The target was the chemotaxis protein CheW from Alphaproteobacteria: MAASESAREVVTLEMQGEVFAIDAHWVREILDMVPVTEVPNARPFVSGLINVRGKVVPLADLRLRFGMPQSPPTVDTRVIVIDAMVDGEPTAVGILADRVYEVTEIAPAAIEETPRIGLRWRPEYISGIGKLGGDFIIILDMEQVLAVGSAAAQ

The starting design was a minibinder of 88 residues: SWREKMKKAVEKYKKDYEKYLKVIEKNPALKKIYDAIKEDFEENYSEENKDYFYLAIYLLVKYPELFIGFDPKQVARSLLFFASLAIN

Here is the predicted structure of the unmutated complex.
């Protein structure tokens, strides 16, 4: 039986000093912070809309999913635009990041499931824990994080 | 809590829905987007998600300047997707 595992290409990002990763296949582009139209009474997780080259795109701040404080944008703040699948069709959503590092690969052997640090983070939002350069990197389960068409949303 | 506030807000949007329709019918650009929202909702969501529809219609009427002039189908998909994230 051929192994189905291969190195995972990820975009690494920072939220409140913690390093996370998003599988690169989700990522459409990475932008500097742009003006946000805030929507009153919206869930803090997604409280605004941005315009990306003439398209209206929701902006999500994942810090709420992870119980993190929200801090104001800085010069390092980025928006990671990803394609969420809504009933089989890609729909753009922007992910707010305090900082974006670079695209890198994580070997399959360096990816583990249930780590001890998962006790701080809800495991339903995590697809794996990677080791890179001696550091742990939390690989996000973007379907679960966005709760769009996921098993958790059932 | 924000969840309770949003639930109360959506109930108000539902009660005001006929008022929103009167505003929409007077503006052909809004009507195009409204029709796209209805179509996208019927294609991609179920009746248990009807709160998303009411929030999207409210946003269309409340902030028309954000949407008029852009592709109605793209706007509709994004508004309903935003609503799904904002409510959940």
């Amino acid at each position: 039986m051929a192994a189905s595992e291969s190195a995972r290409e990820v975009v690494t990002l920072e939220m409140q000093g913690e390093v996370f990763a998003i599988d690169a296949h989700w990522v459409r582009e990475i932008l500097d912070m742009v003006p946000v139209t805030e929507v009153p009474n919206a869930r803090p997780f997604v409280s605004g809309l941005i315009n990306v080259r003439g398209k209206v795109v929701p902006l999500a701040d994942l810090r709420l999913r992870f119980g993190m404080p929200q801090s104001p944008p800085t010069v390092d703040t980025r928006v990671i635009v990803i394609d969420a699948m809504v009933d089989g069709e890609p729909t753009a959503v922007g992910i707010l990041a305090d900082r974006v590092y670079e695209v890198t690969e994580i070997a399959p052997a360096a990816i583990e499931e249930t780590p001890r640090i998962g006790l701080r983070w809800r495991p339903e939002y995590i697809s794996g824990i990677g080791k890179l350069g001696g550091d742990f990197i939390i690989i996000l389960d973007m379907e679960q994080v966005l709760a769009v068409g996921s098993a958790a949303a059932q | 809590s924000w969840r309770e506030k949003m639930k109360k807000a959506v109930e108000k949007y539902k009660k005001d829905y006929e008022k929103y329709l009167k505003v929409i019918e007077k503006n052909p650009a809004l009507k195009k987007i409204y029709d796209a929202i209805k179509e996208d909702f019927e294609e991609n969501y179920s009746e248990e998600n009807k709160d998303y529809f009411y929030l999207a219609i409210y946003l269309l009427v409340k902030y028309p300047e954000l949407f008029i002039g852009f592709d109605p189908k793209q706007v509709a998909r994004s508004l309903l997707f935003f609503a799904s994230l904002a409510i959940n």

The site on CheW combined a loop, running through T37, V39 and R43 to V46, with a largely hydrophobic strand surface that included L49, V56, P58 and V93. The binder laid its fourth helix across this surface, while its first and third helices met the target's loop. The binder's own loop, between helices 3 and 4, lay beside target T37, G54 and V56. All structures and outcomes described here were computed, and no binding was measured.

The first mutant carried F70W, which enlarged a binder loop residue resting against target G54. The substitution made predicted binding weaker. The tryptophan still touched only G54, so its larger ring apparently added bulk without finding a new partner.

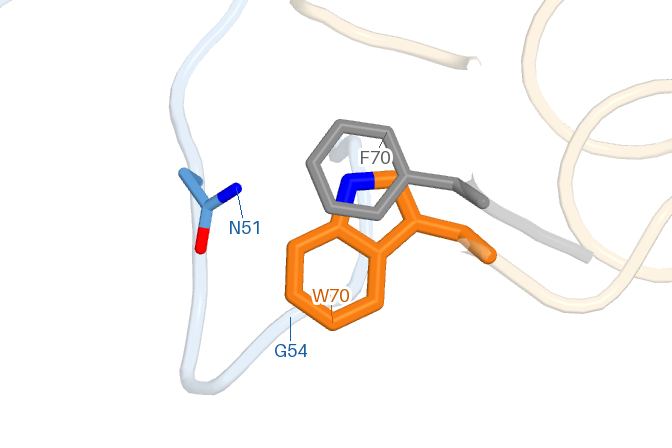
F70W beside target N51 and G54, with the old side chain in gray, the new one in orange and target residues in blue. In every panel, a dashed line is a polar contact in that particular model; the text goes by what most predictions agree on, which may be fewer bonds.

A86F replaced an alanine in binder helix 4 that sat against target A42 and shared a backbone hydrogen bond with target R43. Carrying A86F, the modelled complex appeared far less stable than the starting design. The mutant could not be placed on the target with confidence. Where two backbones approach so closely, there was probably no room for a phenyl ring.

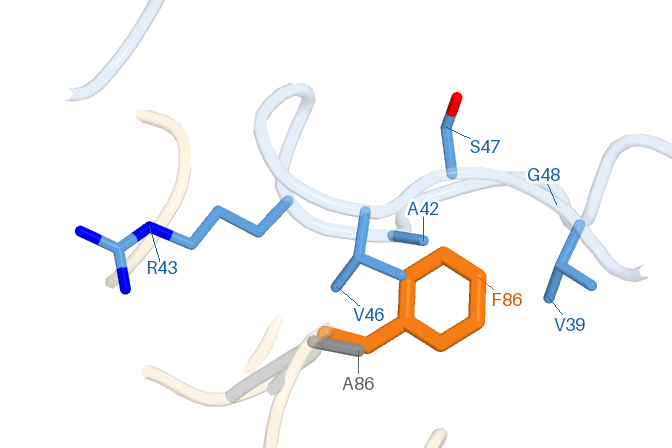
A86F laid onto the earlier design's pose, near target V39, A42, R43 and V46.

R3A removed a positive charge in binder helix 1 that lay close to another, target R43. If tested, this mutant would be expected to come out level with the starting design. The alanine made no lasting contact with the target, binder S78 no longer packed against target V56, and binder A86 lost its hydrogen bond to R43. Any relief of repulsion may have been small or offset by these losses.

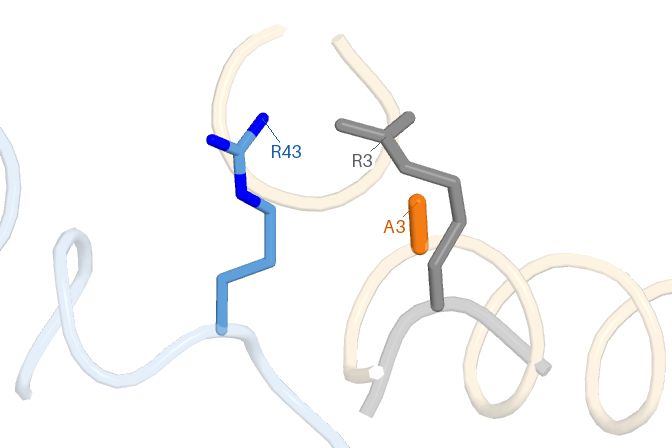
R3A and target R43.

S84W replaced a serine in binder helix 4 that only grazed target V148. This mutant was predicted to bind more loosely than the starting design. The tryptophan reached target L146, A147, V148 and A151, so the contacts alone did not explain the result.

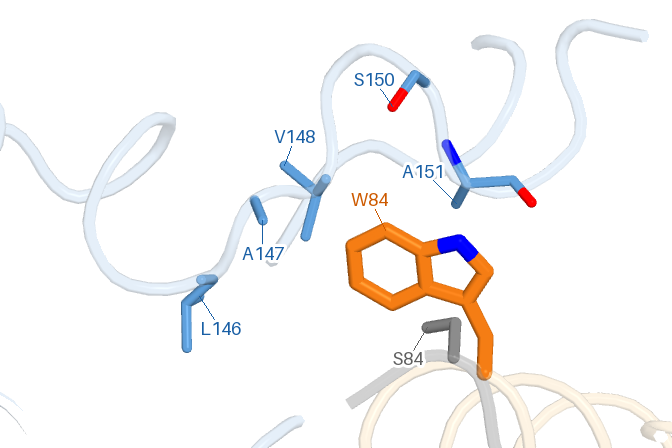
S84W with target L146, A147, V148, S150 and A151.

L59I changed the branching of a side chain in binder helix 3 that leaned on target V39. The substitution made predicted binding stronger and was carried forward. The isoleucine touched the same valine. Its branch, closer to the backbone, may have given a better fit, although no new contact accounted for the gain.

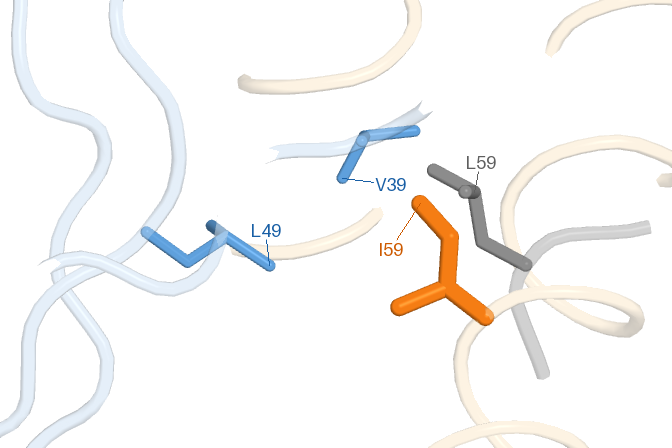
L59I beside target V39 and L49.

F70A, made in the L59I design, removed the binder loop's ring from its place against target G54. With F70A, the modelled complex appeared far more stable than the best design so far, and the substitution was kept alongside L59I. The alanine merely brushed target G54 and V56, but binder I59 now reached target L49, and binder L66 reached target L49 and I50. Binder S78, F81 and N88 lost their packing against target V56, A84 and V148, respectively. Since tryptophan had also been unfavorable at position 70, a large ring there probably kept neighboring residues from settling onto the target's strand.

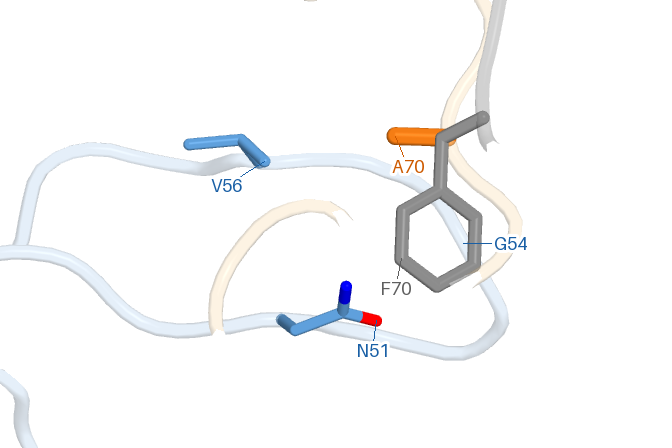
F70A beside target N51, G54 and V56.

L66S shortened a binder loop leucine that touched target T37, L49, I50, N51 and V56 and hydrogen-bonded to N51 through its backbone. In a test, it would be expected to fall behind the best design so far. The serine kept the backbone bond and added a hydrogen bond to T37, but the leucine's packing was gone. Binder I68 also lost its bond to target N51, and binder L79 its contact with target L49. A polar contact seemed a poor exchange for buried hydrophobic surface.

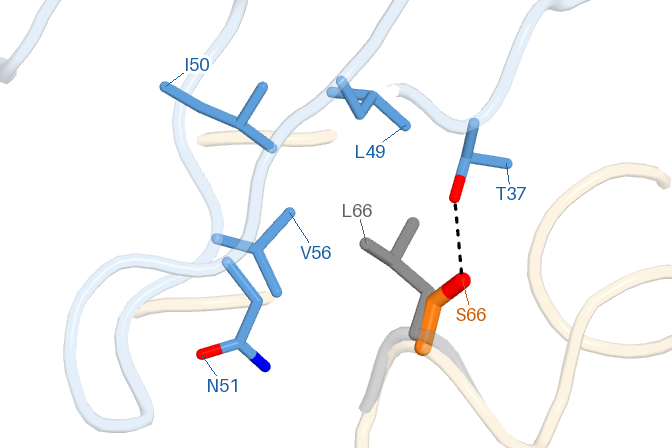
L66S among target T37, L49, I50, N51 and V56.

S78W replaced a serine in binder helix 4 that hydrogen-bonded to the backbone of target V56. The mutant was predicted to bind far more loosely than the best design so far, and no reliable arrangement of the complex emerged. Tryptophan lacks the serine's hydroxyl and was probably too large for the gap between helix and strand.

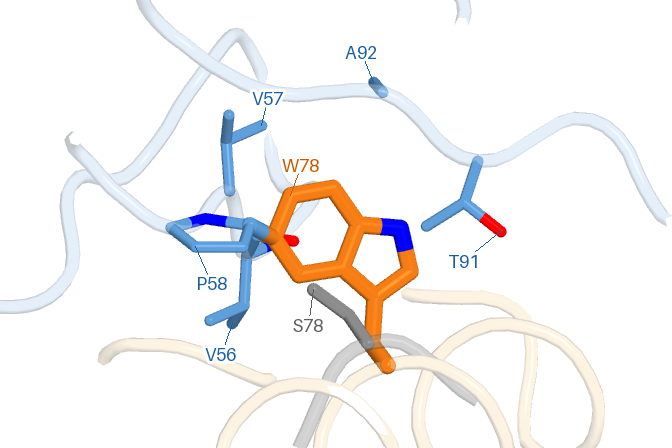
S78W laid onto the earlier design's pose, near target V56, V57, P58 and T91.

F82H put a polar ring in place of a phenylalanine in binder helix 4 that nestled among target V39, V46, G48, L49 and P58. The substitution made essentially no difference to predicted binding and was not kept. The histidine still touched V39, L49 and P58 and formed a hydrogen bond to the backbone of V46, while binder Y63 gained contact with target P40. These additions may have made up for the reduced packing of the smaller ring.

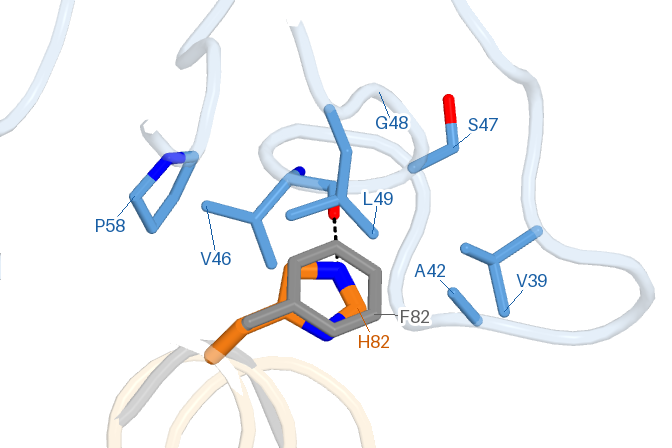
F82H among target V39, V46, G48, L49 and P58.

I68M altered a binder loop residue whose backbone hydrogen-bonded to target N51. Carrying I68M, the modelled complex appeared about as stable as the best design so far, which was retained. The bond survived, although binder L66 no longer packed against N51. An interaction made by the main chain presumably depended little on the side chain.

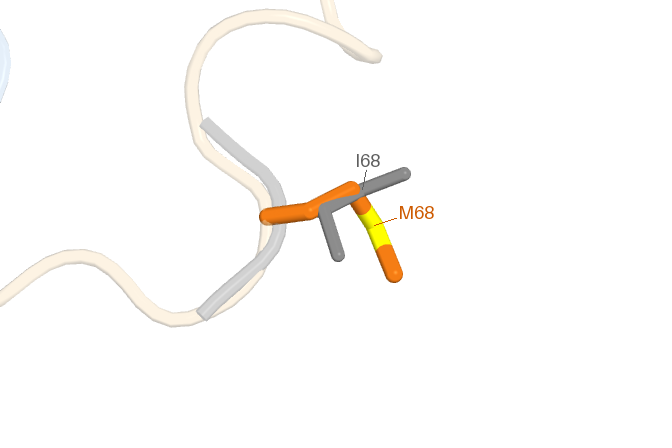
I68M in the binder.

N88D placed an acidic side chain on the binder's last residue, whose backbone hydrogen-bonded to target R43. If tested, it would be expected to finish level with the best design so far, and it was set aside. The backbone bond remained, and binder R77 gained a hydrogen bond to the backbone of target V86. The aspartate formed no salt bridge with R43, which may be why the opposite charge brought no benefit.

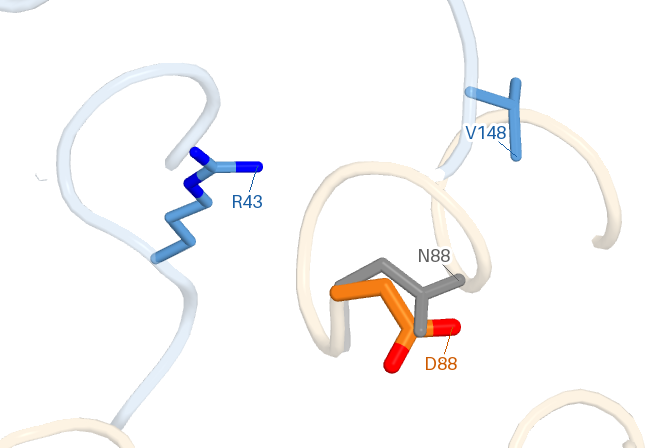
N88D with target R43 and V148.

R77K exchanged one basic residue for another in binder helix 4, where the arginine lay against target E89 and formed a salt bridge with it. The mutant was predicted to bind much like the best design so far and was not adopted. Lysine kept the salt bridge without the packing, and binder F81 regained contact with target A84. Either positive side chain seemed adequate here.

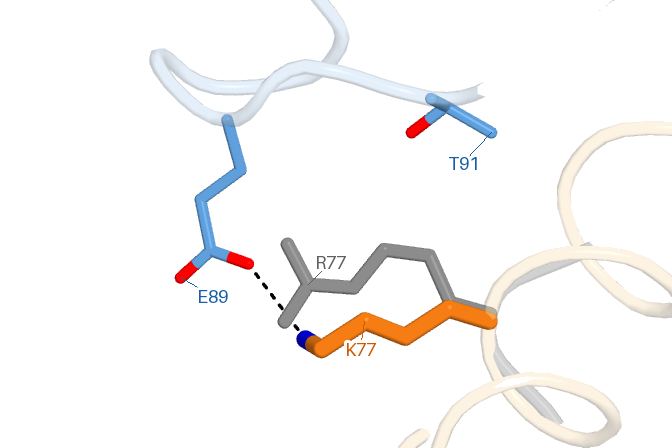
R77K beside target E89 and T91.

A70V modestly enlarged the binder loop alanine that skimmed target G54 and V56. The substitution left predicted binding about the same, so alanine stayed. The valine rested against G54, while binder F82 lost contact with target G48. Position 70 apparently had room for a small branched side chain, even though aromatic rings had been costly.

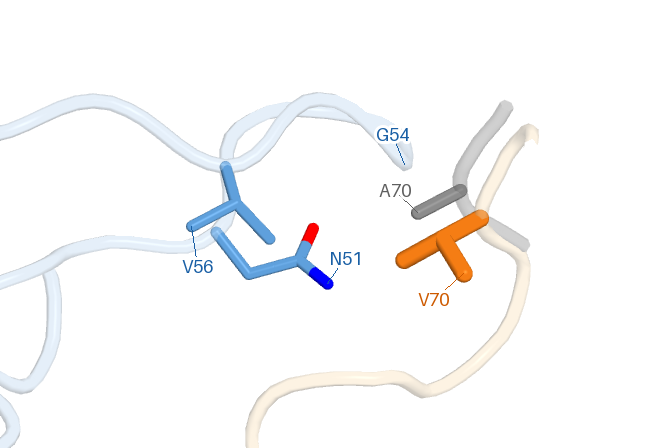
A70V beside target N51, G54 and V56.

W2R replaced a tryptophan in binder helix 1 that lay over target R43 and P44. With W2R, the modelled complex appeared as stable as the best design so far, and tryptophan was retained. The arginine touched target N41 and R43 and hydrogen-bonded to the N41 backbone, but it brought a like charge near R43, and binder K5 lost contact with N41. The gains and losses plausibly cancelled.

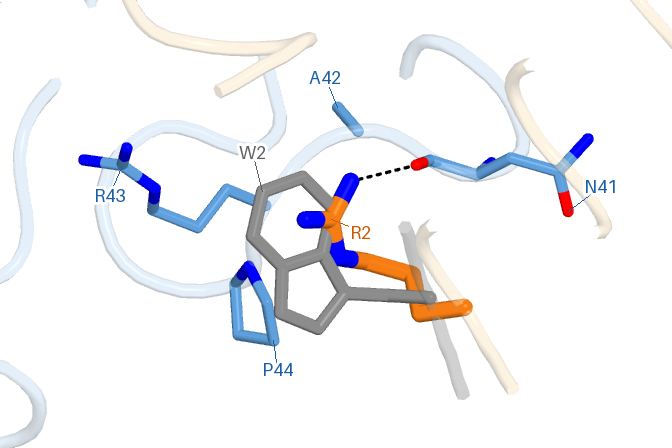
W2R with target N41, A42, R43 and P44.

L66Y introduced an aromatic ring where the binder's leucine fitted among target T37, L49, I50, N51 and V56. Put to a test, it would be expected to come out far behind the best design so far. The tyrosine touched the same residues and hydrogen-bonded to the backbones of L49, I50 and N51. However, binder I59 and L79 both lost contact with target L49, and binder I68 lost its bond to target N51. The larger side chain probably made its own contacts at its neighbors' expense. Together with L66S, this suggested a need for a medium-sized nonpolar residue.

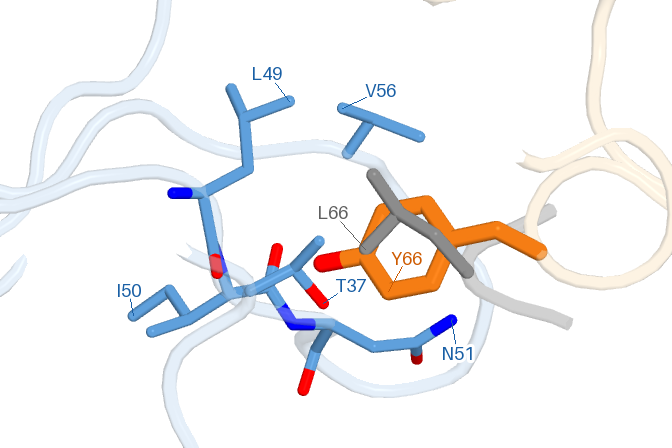
L66Y among target T37, L49, I50, N51 and V56.

F82S removed the binder ring that sat among target V39, V46, G48, L49 and P58. This mutant was predicted to hold the target more loosely than the best design so far. The serine touched only P58, and binder L79 and L85 parted from target L49 and V46, respectively. New contacts from binder L55, Y58 and F81 to target V39, P40 and P58 did not compensate. Because histidine had been tolerated, the likely requirement was a side chain large enough to fill the hollow, even a somewhat polar one.

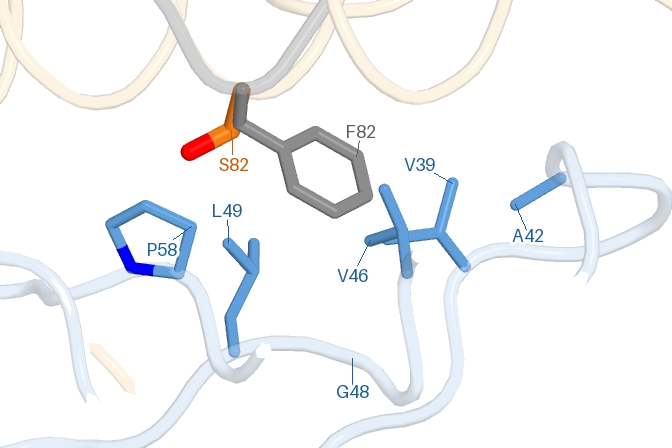
F82S among target V39, V46, G48, L49 and P58.

S78L put a hydrophobic side chain in place of the binder serine bonded to the backbone of target V56. The substitution made predicted binding far weaker. The leucine touched target V56 and P58, and binder F81 also reached P58, but the hydrogen bond was gone. Binder I59 lost its packing against target L49, as did binder L66 against target I50 and N51. As with tryptophan, the cause could have been added bulk, the missing hydroxyl or both.

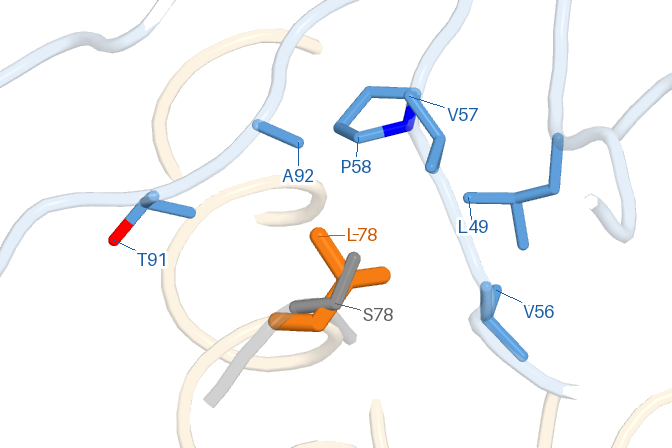
S78L near target L49, V56, V57 and P58.

G69N gave a side chain to a binder loop glycine that made only glancing contact with target G54. Carrying G69N, the modelled complex appeared about as stable as the best design so far, and glycine was kept. The asparagine likewise only brushed G54, suggesting that this position contributed little to the interface.

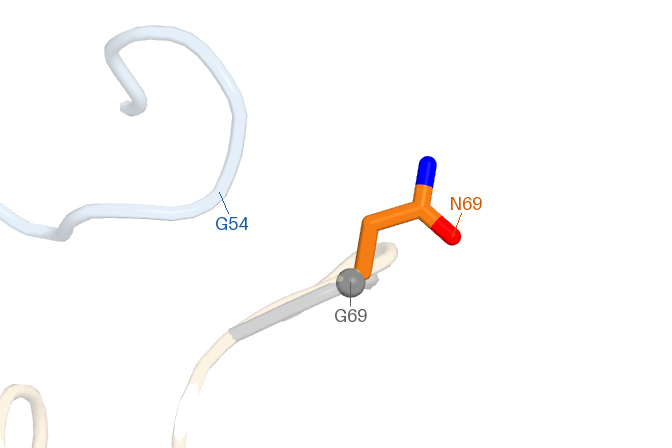
G69N and target G54.

The best design overall carried L59I and F70A, had a confidently modelled interface, and was predicted to bind far better than the starting design: SWREKMKKAVEKYKKDYEKYLKVIEKNPALKKIYDAIKEDFEENYSEENKDYFYLAIYILVKYPELFIGADPKQVARSLLFFASLAIN

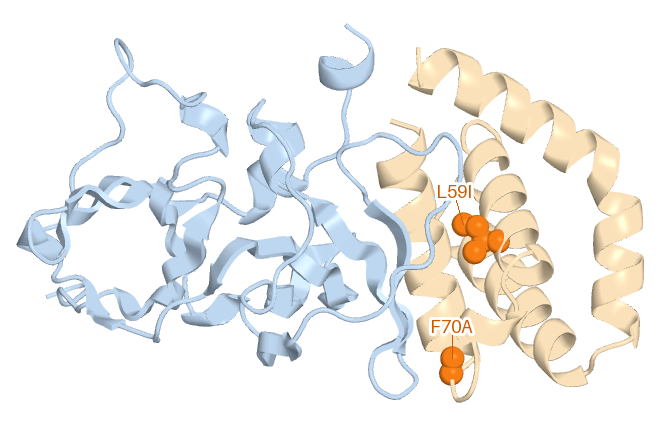
The final complex, with the target in pale blue, the binder in pale orange and the substituted side chains I59 and A70 as orange spheres.

The predictions favored a binder that covered the hydrophobic surface around target V39, L49, V56 and P58 with closely fitting side chains. On the binder, this meant isoleucine at 59, leucine at 66 and a ring at 82, either phenylalanine or histidine. Small residues were favored beside them: alanine or valine at 70, serine at 78 to bond with the backbone of target V56, and alanine at 86 against the target's loop. Binder F81 covered target V86, T91 and V93, though it was never varied, and either arginine or lysine at binder position 77 paired with target E89. Binder positions 2, 3, 68, 69 and 88 tolerated the substitutions tried.

The predictions disfavored cutting binder L66 or F82 down to serine, placing aromatic bulk at binder positions 66, 70, 78, 84 or 86, and even leucine at 78. A larger side chain could add contacts of its own and still weaken predicted binding, and the largest gain came from removing a ring, which apparently let its neighbors fit the target more closely.